A phenylalanine on one strand of the target meets its binder in two ways: its backbone hydrogen-bonds to a binder strand, while its ring lies against a binder helix. The target is a YCII-related domain-containing protein from Actinomycetes, possibly one domain of it, and the binder is a 73-residue minibinder.

Target sequence: MRTEFPRVSVVRRLGDSPRQRGSMNGETCPDLFELSDGSFAVIGTDRTEELDALLPADAARADYEKIVVITRDTLLRAKRDIPDA

Starting binder: SPMVIFDDKDRAVIIEFLKLLVDVAEKGSNVALKPSVDKNGNFKGQIIALPDPGEEEDEADDPSYPIIEYSKS

Structure prediction before any mutation:
């Protein structure tokens, strides 16, 4: 018998949409979602090259790790939707 | 736009991390996050509090930003 990975879908957004936050066009706005397998997805701005140079010398980063920026407004609006464990 | 997935079997760990992100945002910072996994696949992450881009930055006590590390104990 064979198994396949279960498909993961978006269950809900945490917080307001980019449009509700006043983002024009929506193409650059961060977002935060809960997925059907209990994980969470964050859409943010990749600032790895900029921020990697600003990190302390003892901060380590693997090449596959990215530094993603989420705006304050996105997080504040998401607070009400973060579940209690 | 890049998408990062917080994938850990312990939902409480992920929720604690999300609450920590919000806590940093409540202090007035945009948030940079550096998620990763350890060798066992457990989530760990670092949170970098960025200065408010609309404020003039006094020469902070160093050129680096505060880093908050989260991992399941």
């Amino acid at each position: 018998m064979r198994t396949e990975f279960p498909r993961v879908s978006v269950v809900r957004r945490l917080g307001d949409s980019p449009r509700q936050r006043g983002s024009m066009n929506g193409e650059t706005c961060p977002d935060l979602f809960e997925l059907s397998d209990g994980s969470f997805a964050v859409i943010g701005t990749d600032r790895t090259e900029e921020l990697d140079a600003l990190l302390p010398a003892d901060a380590a980063r693997a090449d596959y790790e990215k530094i993603v920026v989420i705006t304050r407004d996105t997080l504040l609006r998401a607070k009400r939707d973060i579940p209690d464990a | 736009s890049p998408m990062v997935i917080f994938d850990d079997k312990d939902r409480a760990v992920i929720i604690e991390f999300l609450k920590l992100l919000v806590d940093v945002a409540e202090k007035g910072s945009n948030v940079a996050l550096k998620p990763s996994v350890d060798k066992n696949g457990n989530f760990k992450g670092q949170i970098i509090a960025l200065p408010d881009p609309g404020e003039e930055e006094d020469e902070a006590d160093d050129p680096s930003y505060p880093i908050i590390e989260y991992s399941k104990s």

That phenylalanine is F40. The binder's first strand pairs with the target backbone at F40, V42 and G44, and its second strand does so at V68 and I70. Its helix covers target L32, F40, L75 and I82, while its third and fourth strands reach target L51, L55 and P56.

Every structure here is modelled, and each change in binding reflects how a structure prediction rates that variant's interface, with nothing measured. Each round makes substitutions in the parent sequence, the best design so far, and only an improvement is carried forward. Substituted residues always belong to the binder.

Round 1 combines R11T in the helix with G28F in a loop. R11 forms a salt bridge with target E34, and G28 grazes target R72. The variant comes out behind in the prediction. F28 makes a backbone hydrogen bond to target R72, but T11 only brushes target G38. Losing the salt bridge is a plausible cost, though neither change is tested alone.

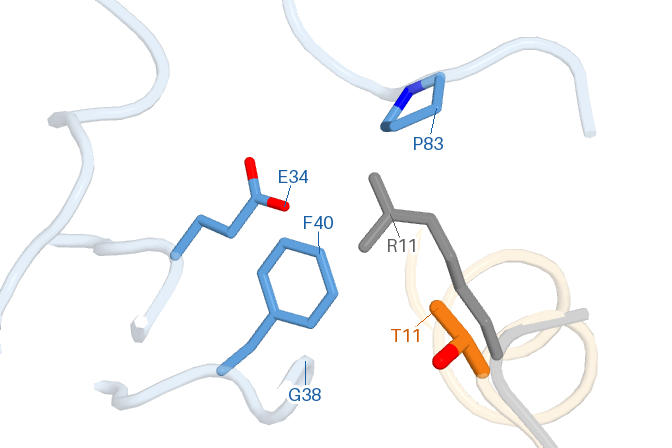
R11T near target E34, G38 and F40, with the old side chain gray, the new one orange and target residues blue. Dashes in these pictures mark polar contacts in a single prediction; the description keeps to bonds found in a majority of the models.

Round 2 tries L21M, where the helix rests on target L75, and Q46R, at a third-strand position with no lasting contact. The predicted effect is neutral. M21 still meets target L75, and R46 hardly reaches target A59. Methionine appears to be a fair stand-in for leucine here.

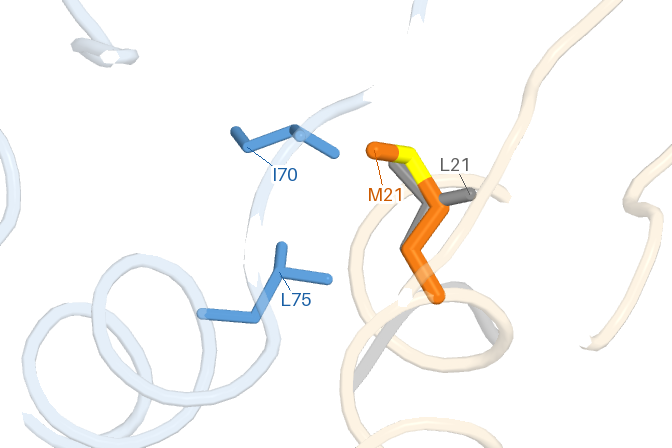
L21M beside target I70 and L75.

Round 3 makes one substitution, I5M, in the first strand, where isoleucine only skims target L35, S39, F40 and A41. It is computed to be favorable, and M5 enters the parent sequence. The methionine settles against target F5, L35 and A41. Its longer, flexible side chain probably reaches a hydrophobic surface that the branched isoleucine cannot cover.

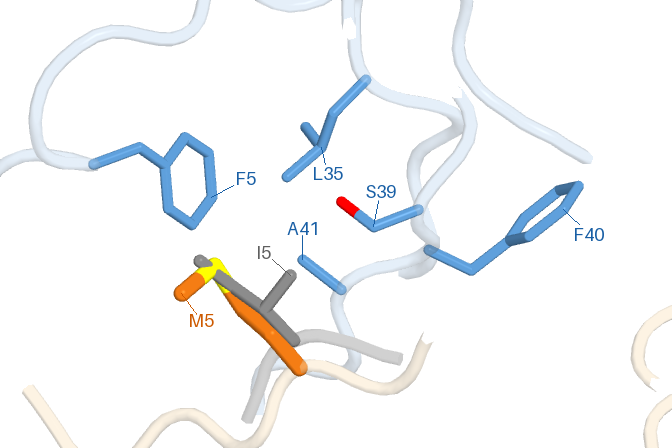
I5M among target F5, L35 and A41.

Round 4 pairs F6R with L18F. First-strand F6 hydrogen-bonds to the backbone of target F40 and contacts both F40 and V42, while helix residue L18 sits against target L32, F40 and I82. The predicted effect is strongly negative. R6 keeps none of those interactions, and binder P2 loses its backbone bond to target G44. F18 exchanges target L32 for L14. The likelier culprit is the charge placed on a hydrophobic patch, although the larger ring at 18 may contribute.

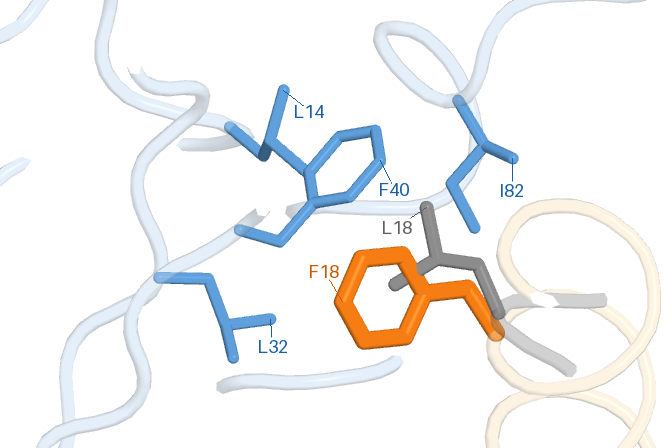
L18F with target L14, L32, F40 and I82.

Round 5 brings N30L and Y65W. In the second strand, N30 hydrogen-bonds to the backbone of target R72, and loop residue Y65 leans on target L54. This pair comes out far behind in the prediction. The binder can no longer be placed reliably, so its new contacts are unknown. Leucine cannot make asparagine's side-chain hydrogen bond, which may be part of the reason.

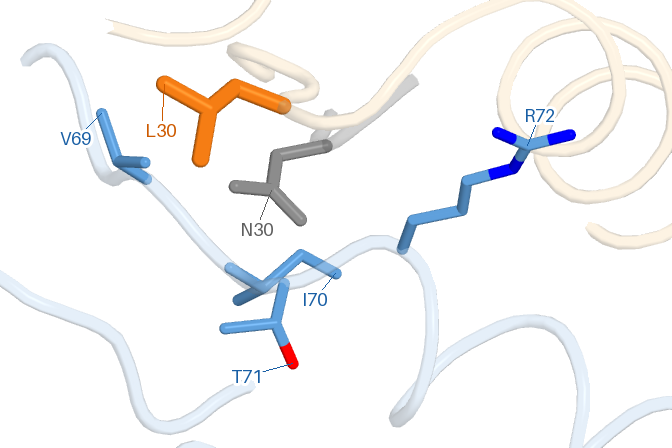
N30L near target I70, T71 and R72.

Round 6 introduces I14P and L33F. Helix residue I14 touches target F40, while second-strand L33 contacts target V42 and pairs with the backbone of V68. The variant finishes level in the prediction, so the parent sequence stays. P14 largely lets go of target F40, and F33 spreads over target V42, V68 and I70. The binder also shifts, gaining a backbone bond to target F40 and losing the one to G44, so gains and losses may cancel.

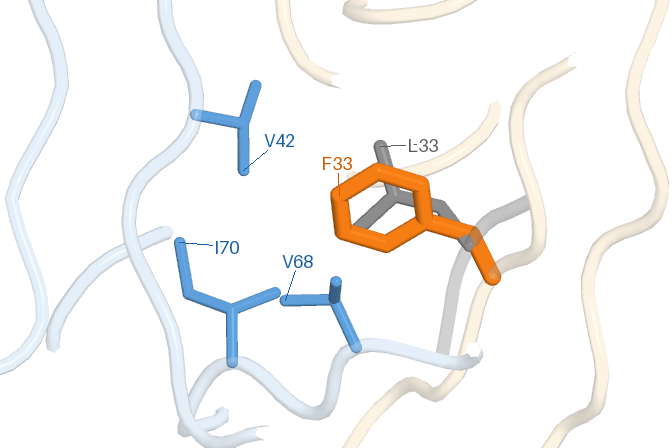
L33F against target V42, V68 and I70.

Round 7 makes L18R, V31L and K34Y. L18 lies on the hydrophobic patch around target F40. In the second strand, V31 pairs with target I70 and touches L75, while K34 contacts target R61 and I67 and hydrogen-bonds to the A60 backbone. The set is computed to be highly unfavorable, with no dependable binding arrangement. Burying arginine at position 18 could explain that, but the three effects cannot be separated.

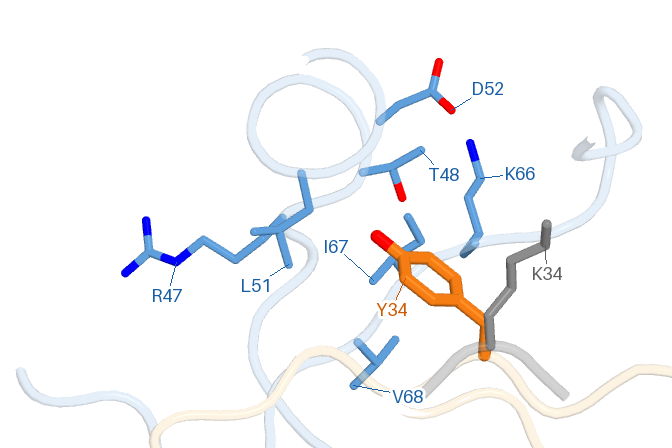
K34Y, laid onto the earlier design's pose, near target L51, D52, K66 and I67.

Round 8 tests V4I, M5L and I14R. First-strand V4 pairs with target V42 and touches V68, M5 covers target F5, L35 and A41, and I14 meets target F40. The predicted effect is negative. I4 preserves valine's contacts, and R14 stays on target F40 while adding a hydrogen bond to the G38 backbone. L5, however, retains only target A41, making the shorter reach at position 5 a reasonable suspect.

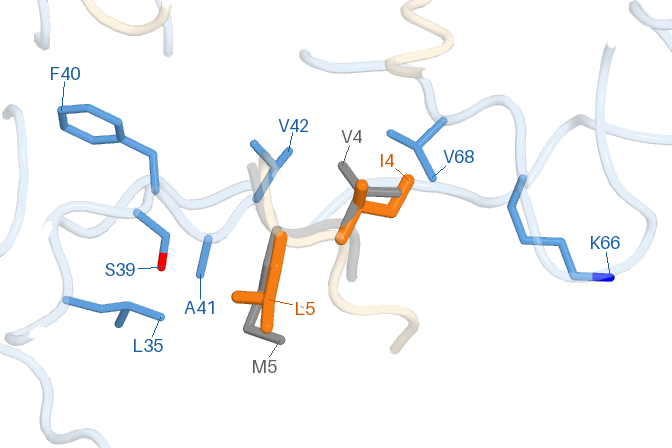
V4I and M5L with target L35, A41, V42 and V68.

Round 9 combines M5W with Q46M. M5 occupies the patch at target F5, L35 and A41, whereas Q46 merely skirts target A59. In the prediction, the variant falls far behind. Its placement is too uncertain to read contacts from. Tryptophan may be too bulky for the space methionine fills, though Q46M cannot be cleared.

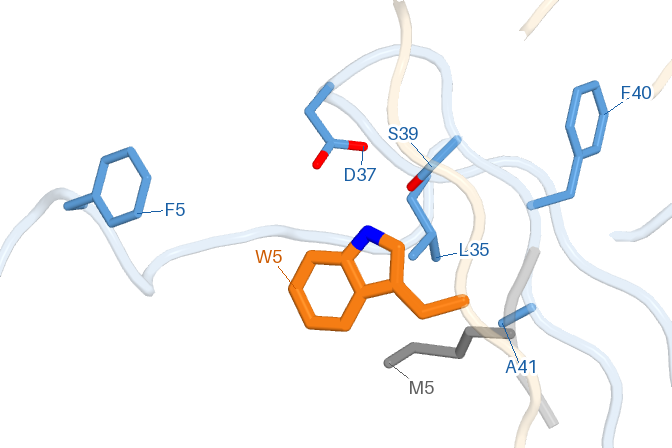
M5W near target F5, L35 and A41.

Round 10 applies V4M and K34D. V4 sits against target V68, and K34 runs alongside target R61 and I67. Together they are computed to be very unfavorable, and no trustworthy complex emerges. Valine favors strands, while aspartate suits them poorly and lacks lysine's long hydrocarbon stem, so both pairing strands may suffer.

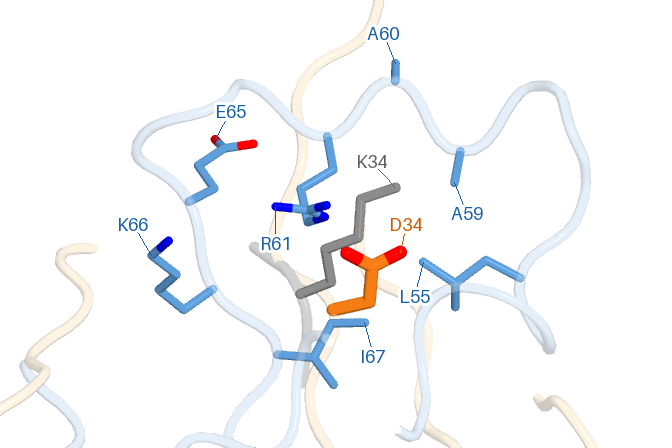
K34D near target R61, E65 and I67.

Round 11 tries V22A alone, at a helix position touching target L75, K79 and I82. It comes out behind in the prediction. Alanine keeps only target K79, and a new salt bridge from binder D23 to that lysine does not compensate. Valine's extra methyl groups probably fill space between the helix and the target's hydrophobic side chains.

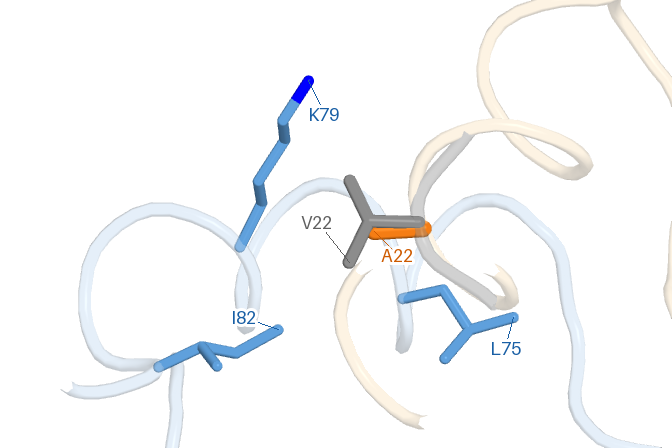
V22A facing target L75, K79 and I82.

Round 12 joins P2T to M5I. Loop residue P2 bonds to the backbone of target G44 and contacts T45 and D46, while M5 rests on target F5, L35 and A41. The computed outcome is essentially unchanged. T2 keeps the backbone bond and meets target V68, I5 holds only target L35, and binder K34 gains a salt bridge to target D52. Since methionine alone outranks isoleucine, these adjustments may offset its removal.

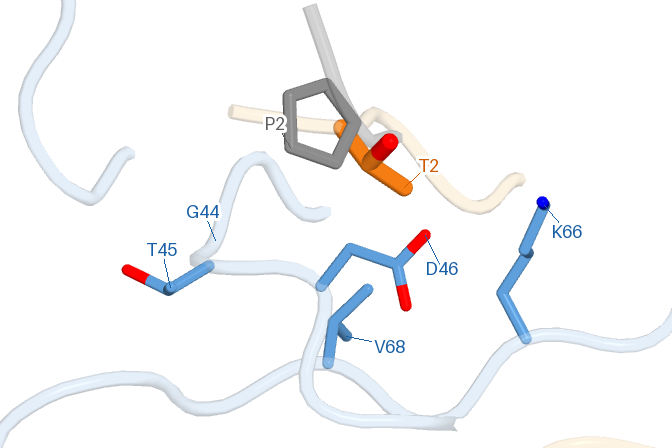
P2T with target G44, T45, D46 and V68.

Round 13 isolates K34V, replacing the lysine that contacts target R61 and I67 and bonds to the A60 backbone. The predicted effect is negative. Valine still touches both side chains but gives up the hydrogen bond. It seems too short to gain anything in exchange.

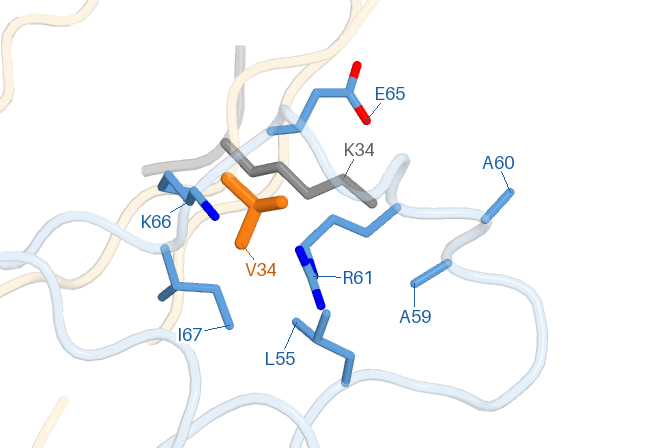
K34V beside target A60, R61 and I67.

Round 14 pairs L33F with P63D. L33 touches target V42, and loop residue P63 has no regular partner. The combination is computed to be unfavorable. F33 again spans target V42, V68 and I70, D63 stays off the interface, and binder M5 loses target L35. These contacts do not clearly explain the result.

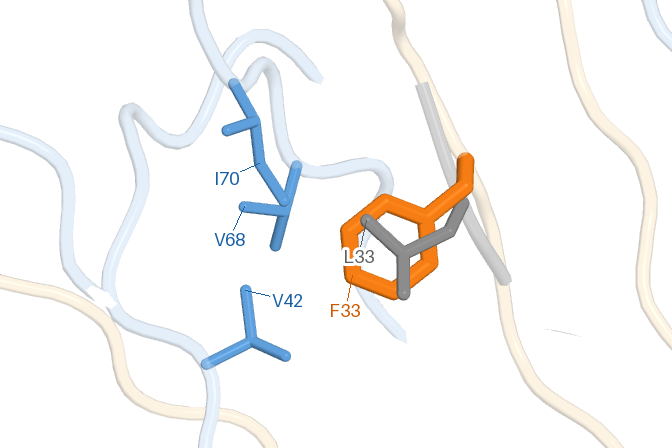
L33F alongside target V42, V68 and I70.

Round 15 makes M3W in the first strand, where methionine lies against target F5, A41 and I43. Tryptophan comes out behind in the prediction. It makes only glancing contact with target A41 and V42, and binder M5 also loses target A41. The rigid ring probably cannot follow this surface as a flexible chain does.

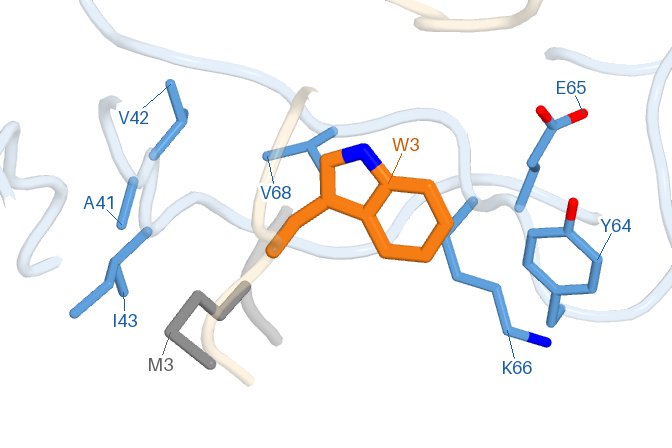
M3W near target A41, V42 and I43.

Round 16 alters the second strand with V31L, A32L and P35N. V31 pairs with target I70 and touches L75, A32 sits loosely by target L51 and I67 through V69, and P35 brushes target E65 and K66. The predicted effect is large and negative, leaving the binder without a reliable position. Larger side chains may crowd the strand pairing. V31L also features in round 7, but is never tested alone.

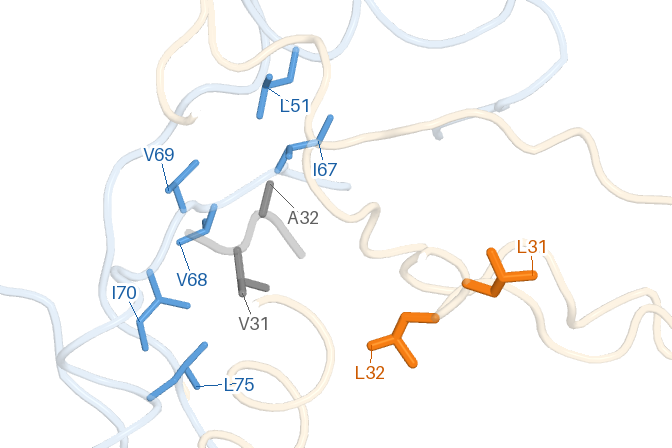
V31L and A32L, laid onto the earlier design's pose, with target L51, V69, I70 and L75.

Round 17 tries S29Y and K34L. Loop residue S29 grazes target R72, and K34 engages target A60, R61 and I67. The variant comes out ahead in the prediction, and both substitutions join the parent sequence. Y29 remains at the fringe of target R72. L34 gives up the hydrogen bond but keeps target R61 and I67 and adds L55 and E65. Leucine's greater reach may repay that loss where valine's does not, although Y29 could share the credit.

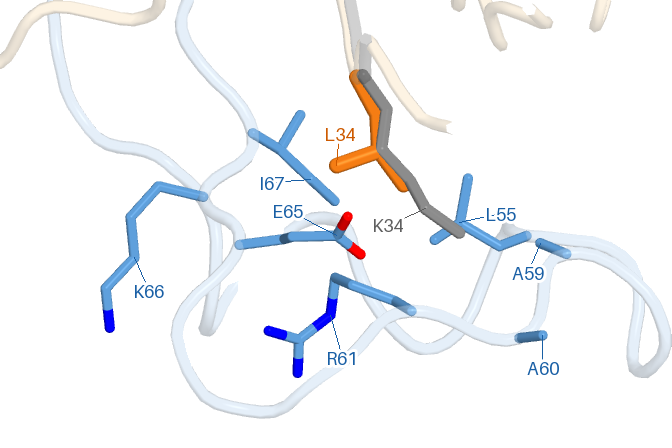
K34L among target L55, R61, E65 and I67.

Round 18 combines L33I with K44E. L33 contacts target V42, and third-strand K44 hydrogen-bonds to the backbone of target D58. This is computed to be unfavorable. I33 stays paired with target V68 but leaves V42, and E44 disengages. Either loss could matter, and glutamate may also be repelled by the target's aspartate.

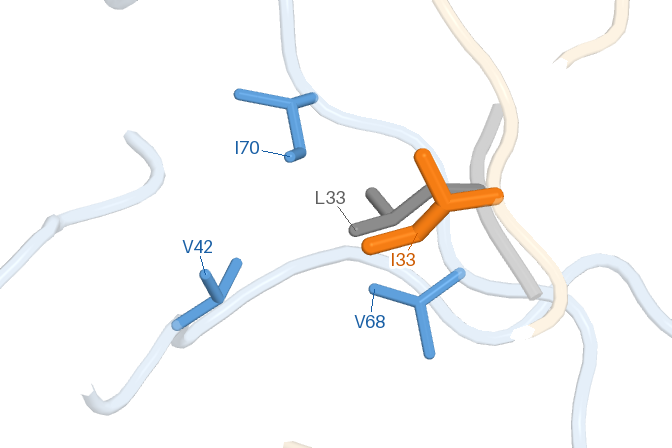
L33I with target V42, V68 and I70.

Round 19 makes L21M, Q46T and D52L. L21 touches target L75, Q46 now rests on target L55 and A59, and the binder's loop residue D52 has no persistent contact. The predicted effect is positive, and all three are kept. M21 holds target L75, T46 eases away from its partners, and L52 settles against target R72. Leucine lying along the arginine's hydrocarbon stem is a plausible source of the gain, but no variant isolates it.

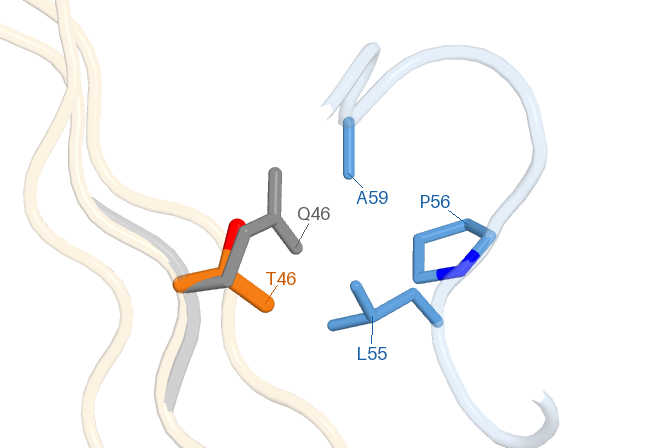
Q46T near target L55, P56 and A59.

The best design overall is the round 19 variant, which carries I5M, L21M, S29Y, K34L, Q46T and D52L. It comes out far ahead of the start in the prediction, with a confidently modelled interface.

Final binder: SPMVMFDDKDRAVIIEFLKLMVDVAEKGYNVALLPSVDKNGNFKGTIIALPLPGEEEDEADDPSYPIIEYSKS

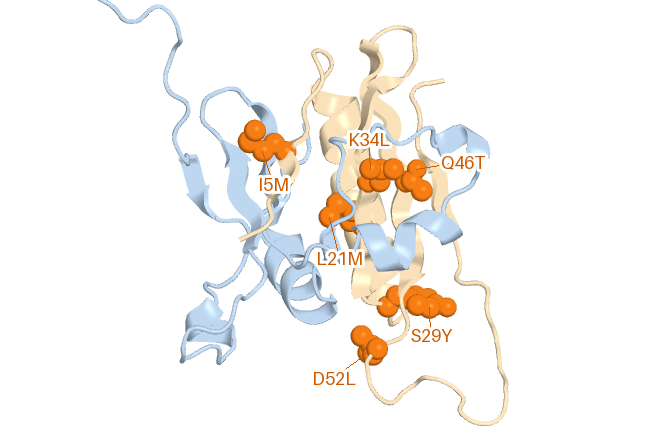
The whole final complex, with the target pale blue, the binder pale orange and side chains that differ from the start as orange spheres.

Against this target, the predictions favor two paired strands with a hydrophobic helix face alongside. Binder P2, V4 and F6 bond to the backbone of target G44, V42 and F40, while binder V31 and L33 bond to target I70 and V68. Flexible methionines at binder positions 3 and 5 suit the surface around target A41. Leucine fits at 33, where neither alternative brings a gain, and the leading design also uses it at 34 and 52 to reach target L55 and R72.

On the helix, the predictions favor L18 by target F40, leucine or methionine at 21, and valine over alanine at 22. The better designs also retain polar links from binder R11 to target E34, and from binder N30 and K44 to the target backbone, though the evidence for each comes from combined substitutions.

The clearest things to avoid are tryptophan at position 3 and shortening the side chains at 22 or 34. With less certainty about individual blame, the predictions also disfavor arginine at 6 or 18, tryptophan at 5, and extra bulk at 31 and 32, where the binder's strand runs close against the target's.